The target is Immunity protein 50 from Paenibacillus.

Target sequence: MMEAEQLLKKIEESHYWDARVKGLSTSFFGDELDLIYEDDDREVVLKFSNCYQIKYNHALNYDKEKPVRELTRNQLPYFLQNIELQDCIYNGIKYFKCKISMPPLDLEILSKDLIVLKE

Starting binder sequence: RKEGRFFLSDYIASLSDEEYEQVKKDFKENGEAIYEYFINSDDEDDREFAYQVKRMTNFMIKQ

This is the structural model for those sequences.
């Protein structure tokens, strides 16, 4: 059983700051969530499972005229800016609390399990 | 000094199309030298920034 500090160290070893996010998906109604980002020619997958709470705040600028898919390459968003990970207790149960910033998306996940996969 | 970390992706996103083409050319020509300058710094923040430079250079070149 890894503590949040050990997992966060593993994530930080990928030098994730300003890494391009390649994917974000939920499975089984949100009980599971995967975040995929680039690490050179490899990918890192953060696999959250047994998710008790997911807070998803996606906020584009109101005067934006194009969908994100139509943005030019230099305008593309969704680069990782911050990942925080803490052990916490809620109603006597231990969880991981993870906060992720990849503007315009801010994500907060409360999950019982987190696995860091490289490749 | 600064509380927030500087992100190249934010800088790149602020550029006009013309500015972006010039920056892409500059990184193609000088990206490796910029990387070497920062990765060899005594400052940990500079060394982390070197990884941003490397990734952004590859991102811009791999069109």
């Amino acid at each position: 059983m890894m503590e949040a500090e050990q997992l966060l160290k593993k994530i930080e070893e990928s030098h994730y700051w300003d890494a391009r996010v390649k994917g974000l998906s939920t499975s089984f109604f949100g009980d599971e969530l995967d975040l995929i980002y680039e690490d050179d020619d490899r990918e890192v997958v953060l696999k959250f499972s047994n998710c008790y709470q997911i807070k998803y705040n996606h906020a584009l600028n109101y005067d934006k005229e194009k969908p994100v898919r139509e943005l030019t390459r230099n305008q593309l968003p969704y680069f990782l800016q911050n990942i925080e990970l803490q052990d916490c207790i809620y109603n006597g149960i231990k969880y991981f609390k993870c906060k992720i910033s990849m503007p315009p998306l801010d994500l907060e996940i409360l999950s019982k399990d987190l696995i860091v996969l490289k490749e | 000094r600064k509380e927030g970390r500087f992100f190249l992706s934010d800088y790149i996103a602020s550029l006009s199309d013309e500015e972006y083409e010039q920056v892409k050319k500059d990184f193609k020509e000088n990206g490796e030298a910029i990387y070497e300058y920062f990765i060899n710094s005594d400052d940990e923040d500079d060394r982390e920034f070197a990884y941003q430079v490397k990734r952004m250079t590859n991102f811009m070149i791999k069109q």

All structures and binding outcomes here are computed predictions, not measurements.

Step 1. What happens when the binder changes S to R at position 9 and F to Q at position 59? S9, in helix 1, hydrogen-bonds to target D18 and touches F79. F59, in helix 3, lies against target R20, R73, L76 and F79.

Result: Predicted affinity falls, and the starting binder remains the parent sequence, on which the next changes are made. No reliable bound arrangement emerges. Either the small hydroxyl or the aromatic ring may be missed.

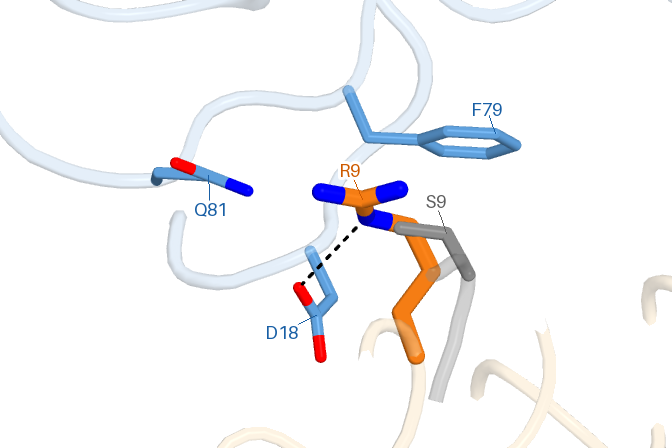
S to R at position 9 near target D18, F79 and Q81, with the old side chain gray, the new one orange and target residues blue. Each close-up shows one of several predicted models, with close polar atoms joined by dashes; a bond that most other predictions lack is treated as absent in the text.

Step 2. What about R to F at position 5 and S to M at position 9? Loop residue R5 rests against target W17, while S9 bonds to target D18.

Result: A large predicted loss, with no dependable placement of the binder. Methionine cannot reproduce serine's side-chain hydrogen bond, though position 5 may share the blame.

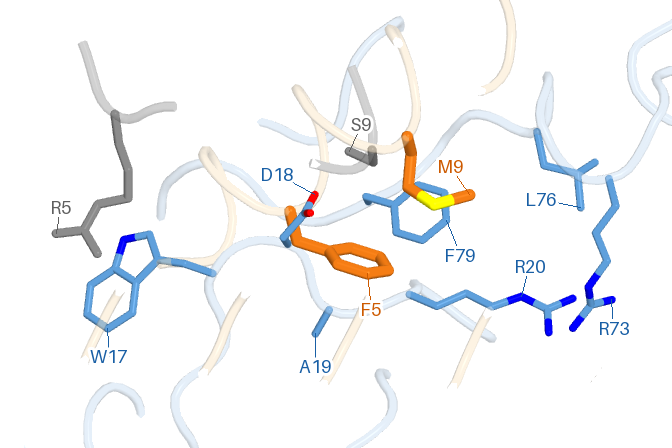
S to M at position 9 and R to F at position 5, overlaid on the parent's pose near target W17, D18 and F79.

Step 3. What does D to L at position 46 do? This helix 3 residue has no steady contact with the target.

Result: A predicted gain, and L46 enters the parent sequence. Leucine makes no steady contact either, but binder Q52 gains a hydrogen bond to target D18. Leucine favors helices more than aspartate does, so it may steady helix 3.

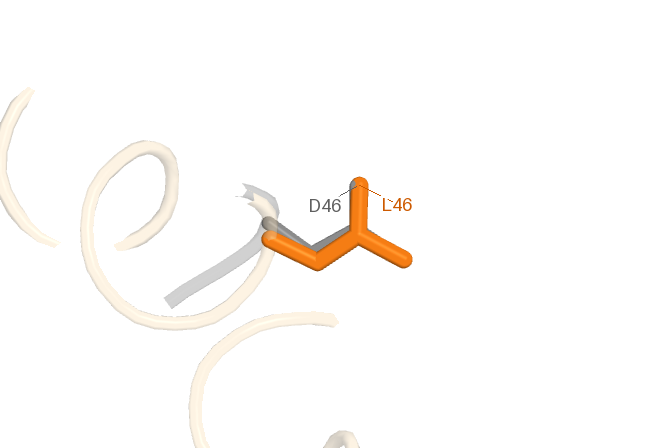
D to L at position 46, with no target residue near enough to show.

Step 4. How does the binder fare with F to S at position 7 and L to G at position 15? Both sit in loops: F7 contacts target W17, D18 and Q81, and the L15 backbone bonds to target N74.

Result: It comes out far behind in the prediction, and its position on the target is uncertain. Removing these hydrophobic side chains probably costs packing, and glycine may loosen its loop.

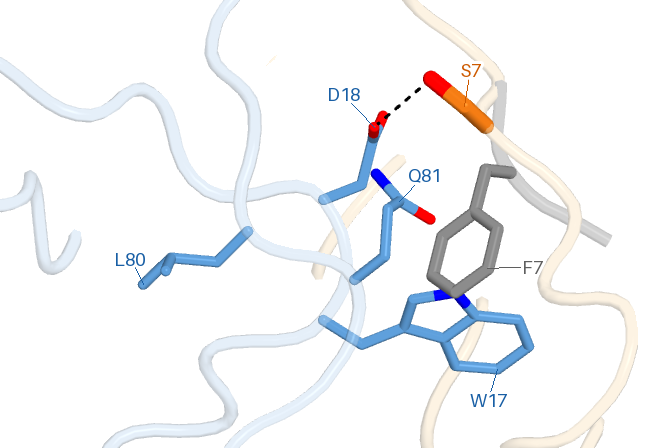
F to S at position 7 near target W17, D18 and Q81.

Step 5. What follows from F to Y at position 7 and Y to H at position 51? F7 lies against target W17, D18 and Q81, and Y51, in helix 3, against target H15.

Result: Predicted affinity falls. Y7 adds a hydrogen bond to the target Q81 backbone and H51 bonds to target D40, but binder A13 and Q52 lose their bonds to target N74 and D18, respectively. The new bonds apparently do not repay the losses.

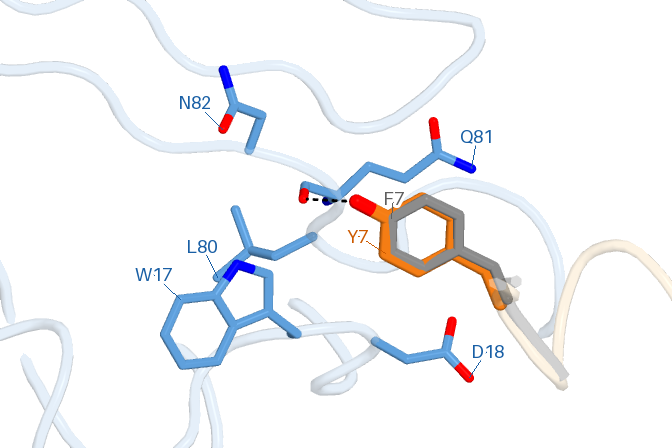
F to Y at position 7 near target W17, D18 and Q81.

Step 6. What if F to Y at position 7 comes with R to N at position 55? F7 has the same contacts as before. R55, in helix 3, hydrogen-bonds to the target backbone at H15 and W17 and touches A19.

Result: Predicted affinity rises, and both changes are kept. Y7 again bonds to the target Q81 backbone. N55 preserves arginine's backbone bonds and also touches target D18, while binder N58 and K62 gain bonds to target D40. A shorter side chain may make the same bonds with less flexibility to give up, but neither change is tested alone.

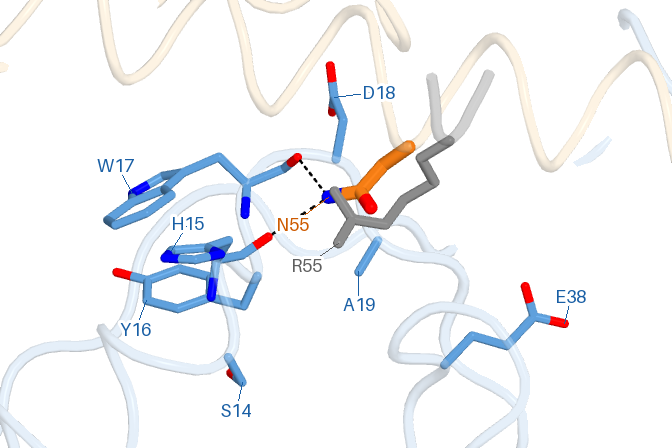
R to N at position 55 near target H15, W17, D18 and A19.

Step 7. What comes of Y to L at position 20, Y to M at position 51 and Q to Y at position 63? Y20, in helix 2, touches target N74. Y51 bonds to target H15 and lies against H15 and W17, and the terminal Q63 meets target R73.

Result: The predicted loss is large. L20 only grazes target N74, M51 keeps its packing without the hydrogen bond, and Y63 still meets target R73. Binder F59 also leaves target R20. The rings at positions 20 and 51 may fit better than aliphatic replacements.

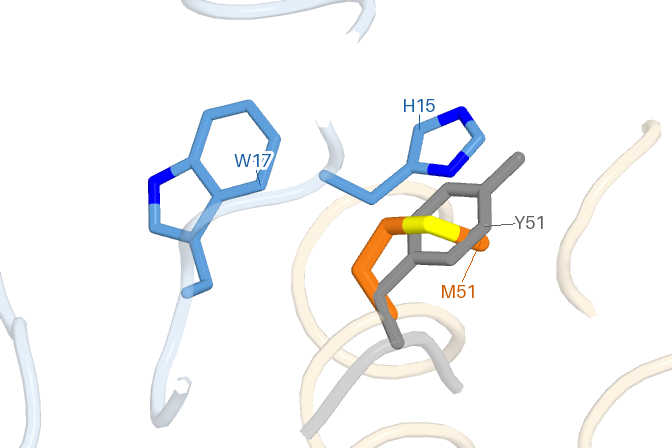
Y to M at position 51 near target H15 and W17.

Step 8. What is the effect of I to Q at position 12? I12, in helix 1, rests against target N74.

Result: Predicted affinity falls sharply, and no reliable complex emerges. This change stands alone, so position 12 matters here. A polar amide may disrupt hydrophobic packing, either at the interface or within the binder.

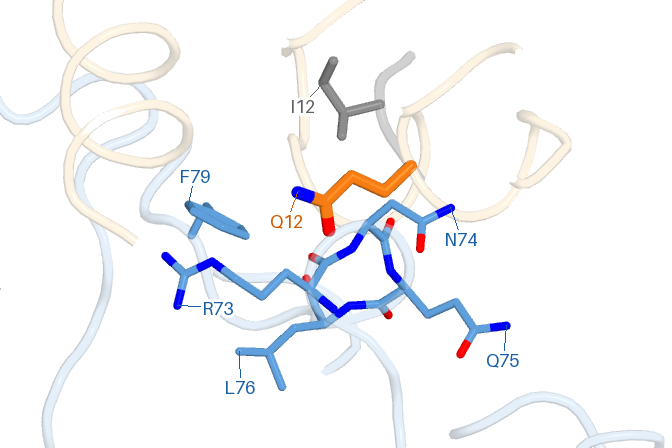
I to Q at position 12, overlaid on the parent's pose near target N74, L76 and F79.

Step 9. What about K to V at position 62 and Q to L at position 63? K62, ending helix 3, bonds to the target D40 backbone and forms a salt bridge with D41. Q63 touches target R73.

Result: The variant comes out behind in the prediction. L63 keeps its contact, but V62 merely brushes target R73. Removing a positive charge beside an acidic patch is the likely cost, despite some new bonds elsewhere.

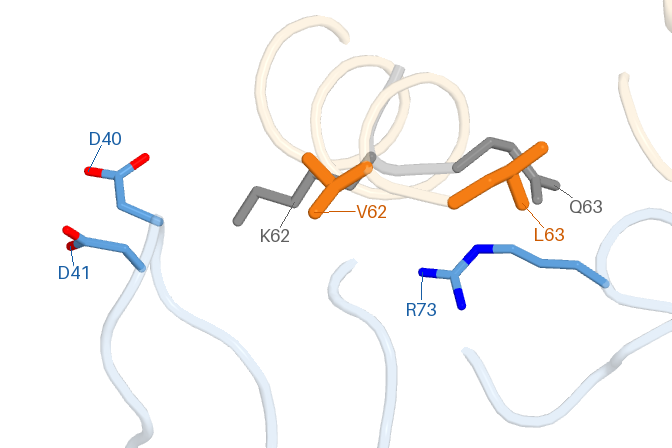
K to V at position 62 and Q to L at position 63 near target D40, D41 and R73.

Step 10. What happens with I to S at position 12, N to F at position 55 and Q to Y at position 63? I12 touches target N74, N55 bonds to the target backbone at H15 and W17, and Q63 meets target R73.

Result: A large predicted loss, with no trustworthy pose to inspect. Another polar residue at position 12 could be enough, as in step 8, and phenylalanine cannot make asparagine's hydrogen bonds.

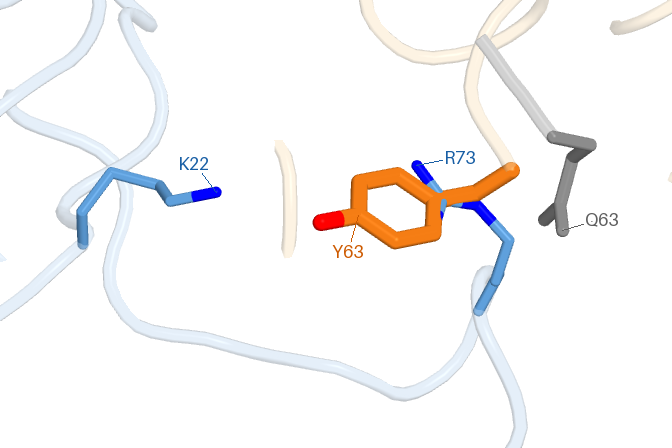
Q to Y at position 63, overlaid on the parent's pose near target K22 and R73.

Step 11. How does the binder respond to Y to F at position 20, Q to S at position 52 and F to W at position 59? Y20 touches target N74, and Q52, in helix 3, touches target W17 and D18. F59 contacts target R20, R73, L76 and F79.

Result: It comes out ahead in the prediction and becomes the parent sequence. F20 still touches target N74, S52 adds a hydrogen bond to target D18, and W59 lies against target R20, N74 and F79. Binder R1 gains a bond to target Q81, while binder Y7 and L8 lose hydrogen bonds. The small hydroxyl and the broader ring may both help, but their effects cannot be separated.

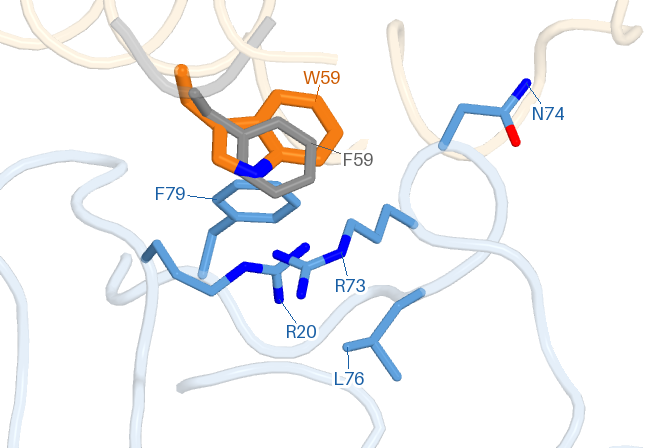
F to W at position 59 near target R20, R73, N74 and F79.

Step 12. What follows from K to A at position 25, Y to H at position 51 and N to K at position 58? K25, in helix 2, has no steady target contact. Y51 bonds to target H15 and touches W17, and N58, in helix 3, grazes target D40.

Result: Predicted affinity is about level, so the parent sequence stays. A25 makes no steady contact, H51 packs without the hydrogen bond, and K58 forms a salt bridge with target D40. The gain and loss may cancel.

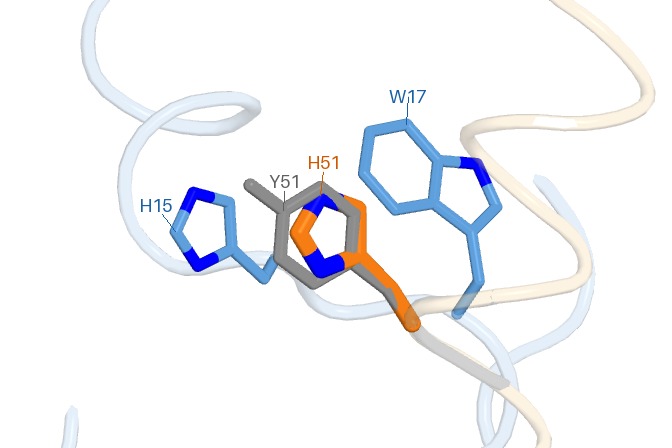
Y to H at position 51 near target H15 and W17.

Step 13. What do S to T at position 14 and M to I at position 56 do? S14, in helix 1, has no steady target contact. M56, in helix 3, lies against target D18 and F79.

Result: A predicted gain, and both carry forward. T14 and I56 add no target contacts of their own. Elsewhere, the backbones of binder L8 and W59 bond to target D18 and R73, respectively, and binder K62 forms a salt bridge with target E38. The branched side chains may subtly reseat the helices.

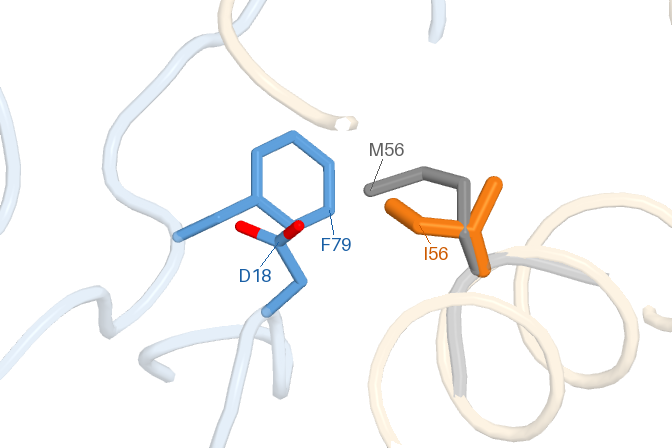
M to I at position 56 near target D18 and F79.

Step 14. What comes of K to Q at position 2, S to K at position 9 and S to R at position 52? Loop residue K2 brushes target N82. Both serines hydrogen-bond to target D18, and S9 also bonds to target Q81.

Result: Predicted affinity falls steeply, although R52 forms a salt bridge with target D18. Q2 has no steady contact, and K9 leaves target D18 for the backbone of N74 and L76. The aspartate appears better served by short hydrogen-bond donors than by long, oppositely charged side chains.

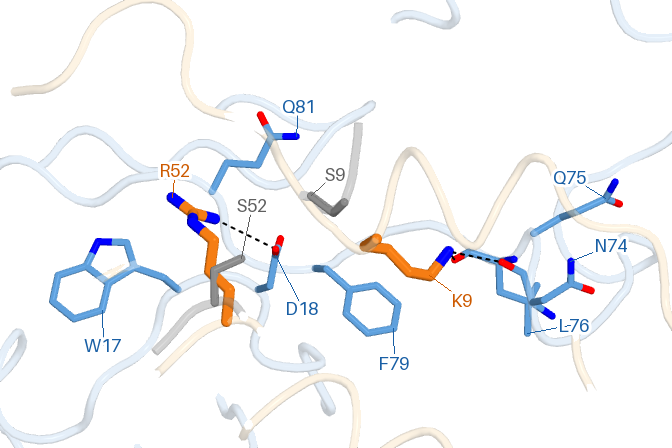
S to K at position 9 and S to R at position 52 near target W17, D18, N74 and L76.

Step 15. What about R to E at position 1, E to D at position 48 and I to M at position 56? R1 bonds to target Q81, E48 in helix 3 rests on target W17, and I56 touches target D18 and F79.

Result: The variant lands far behind in the prediction. E1 loses contact, the shorter D48 scarcely reaches target W17, and M56 keeps the same neighbors. Binder Y51 and W59 lose hydrogen bonds, though Y7 regains its bond. Several small losses probably add up.

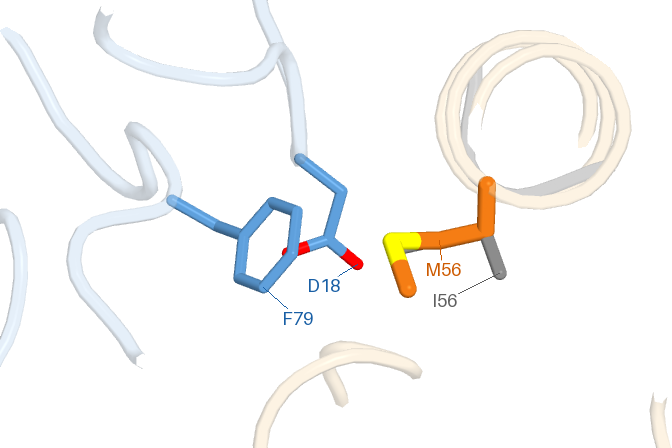
I to M at position 56 near target D18 and F79.

Step 16. What happens with Y to N at position 7, E to W at position 48 and I to Y at position 56? Y7 touches target Q81, E48 touches target W17, and I56 touches target D18 and F79.

Result: A large predicted loss, and the binder cannot be placed reliably. Bulky rings at positions 48 and 56 may crowd the interface, while position 7 again loses its ring.

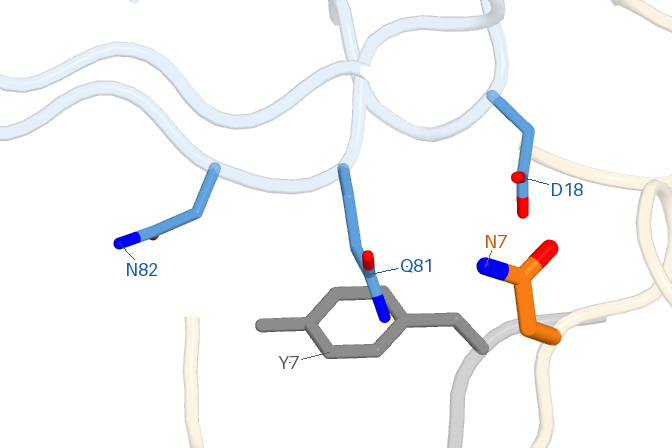
Y to N at position 7 near target D18, Q81 and N82.

The best design comes from step 13 and also carries the changes from steps 3, 6 and 11. It is far ahead of the start in the prediction, with a confidently modelled interface.

Final binder sequence: RKEGRFYLSDYIATLSDEEFEQVKKDFKENGEAIYEYFINSDDEDLREFAYSVKNITNWMIKQ

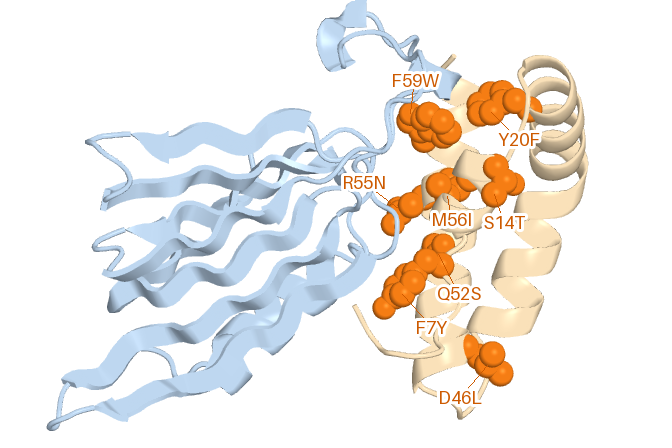
The final complex, with the target pale blue, the binder pale orange and side chains that differ from the start as orange spheres.

The predictions favor compact polar groups around the target's H15 to A19 loop: serines at binder positions 9 and 52 to bond with D18, and asparagine at 55 to bond with the loop's backbone. Around these they favor aromatic rings, at 7 against target Q81, at 20 against N74, at 51 against H15 and W17, and at 59 against R73 and F79. Isoleucine suits positions 12 and 56, lysine at 62 suits the acidic patch around target E38 and D40, and leucine at 46 helps without steady contact.

The predictions argue against long side chains at 9, polar ones at 12, removing the aromatic rings, and putting bulky rings at 55 or 56. Only positions 12 and 46 are tested alone, so the other preferences are inferred from combined changes.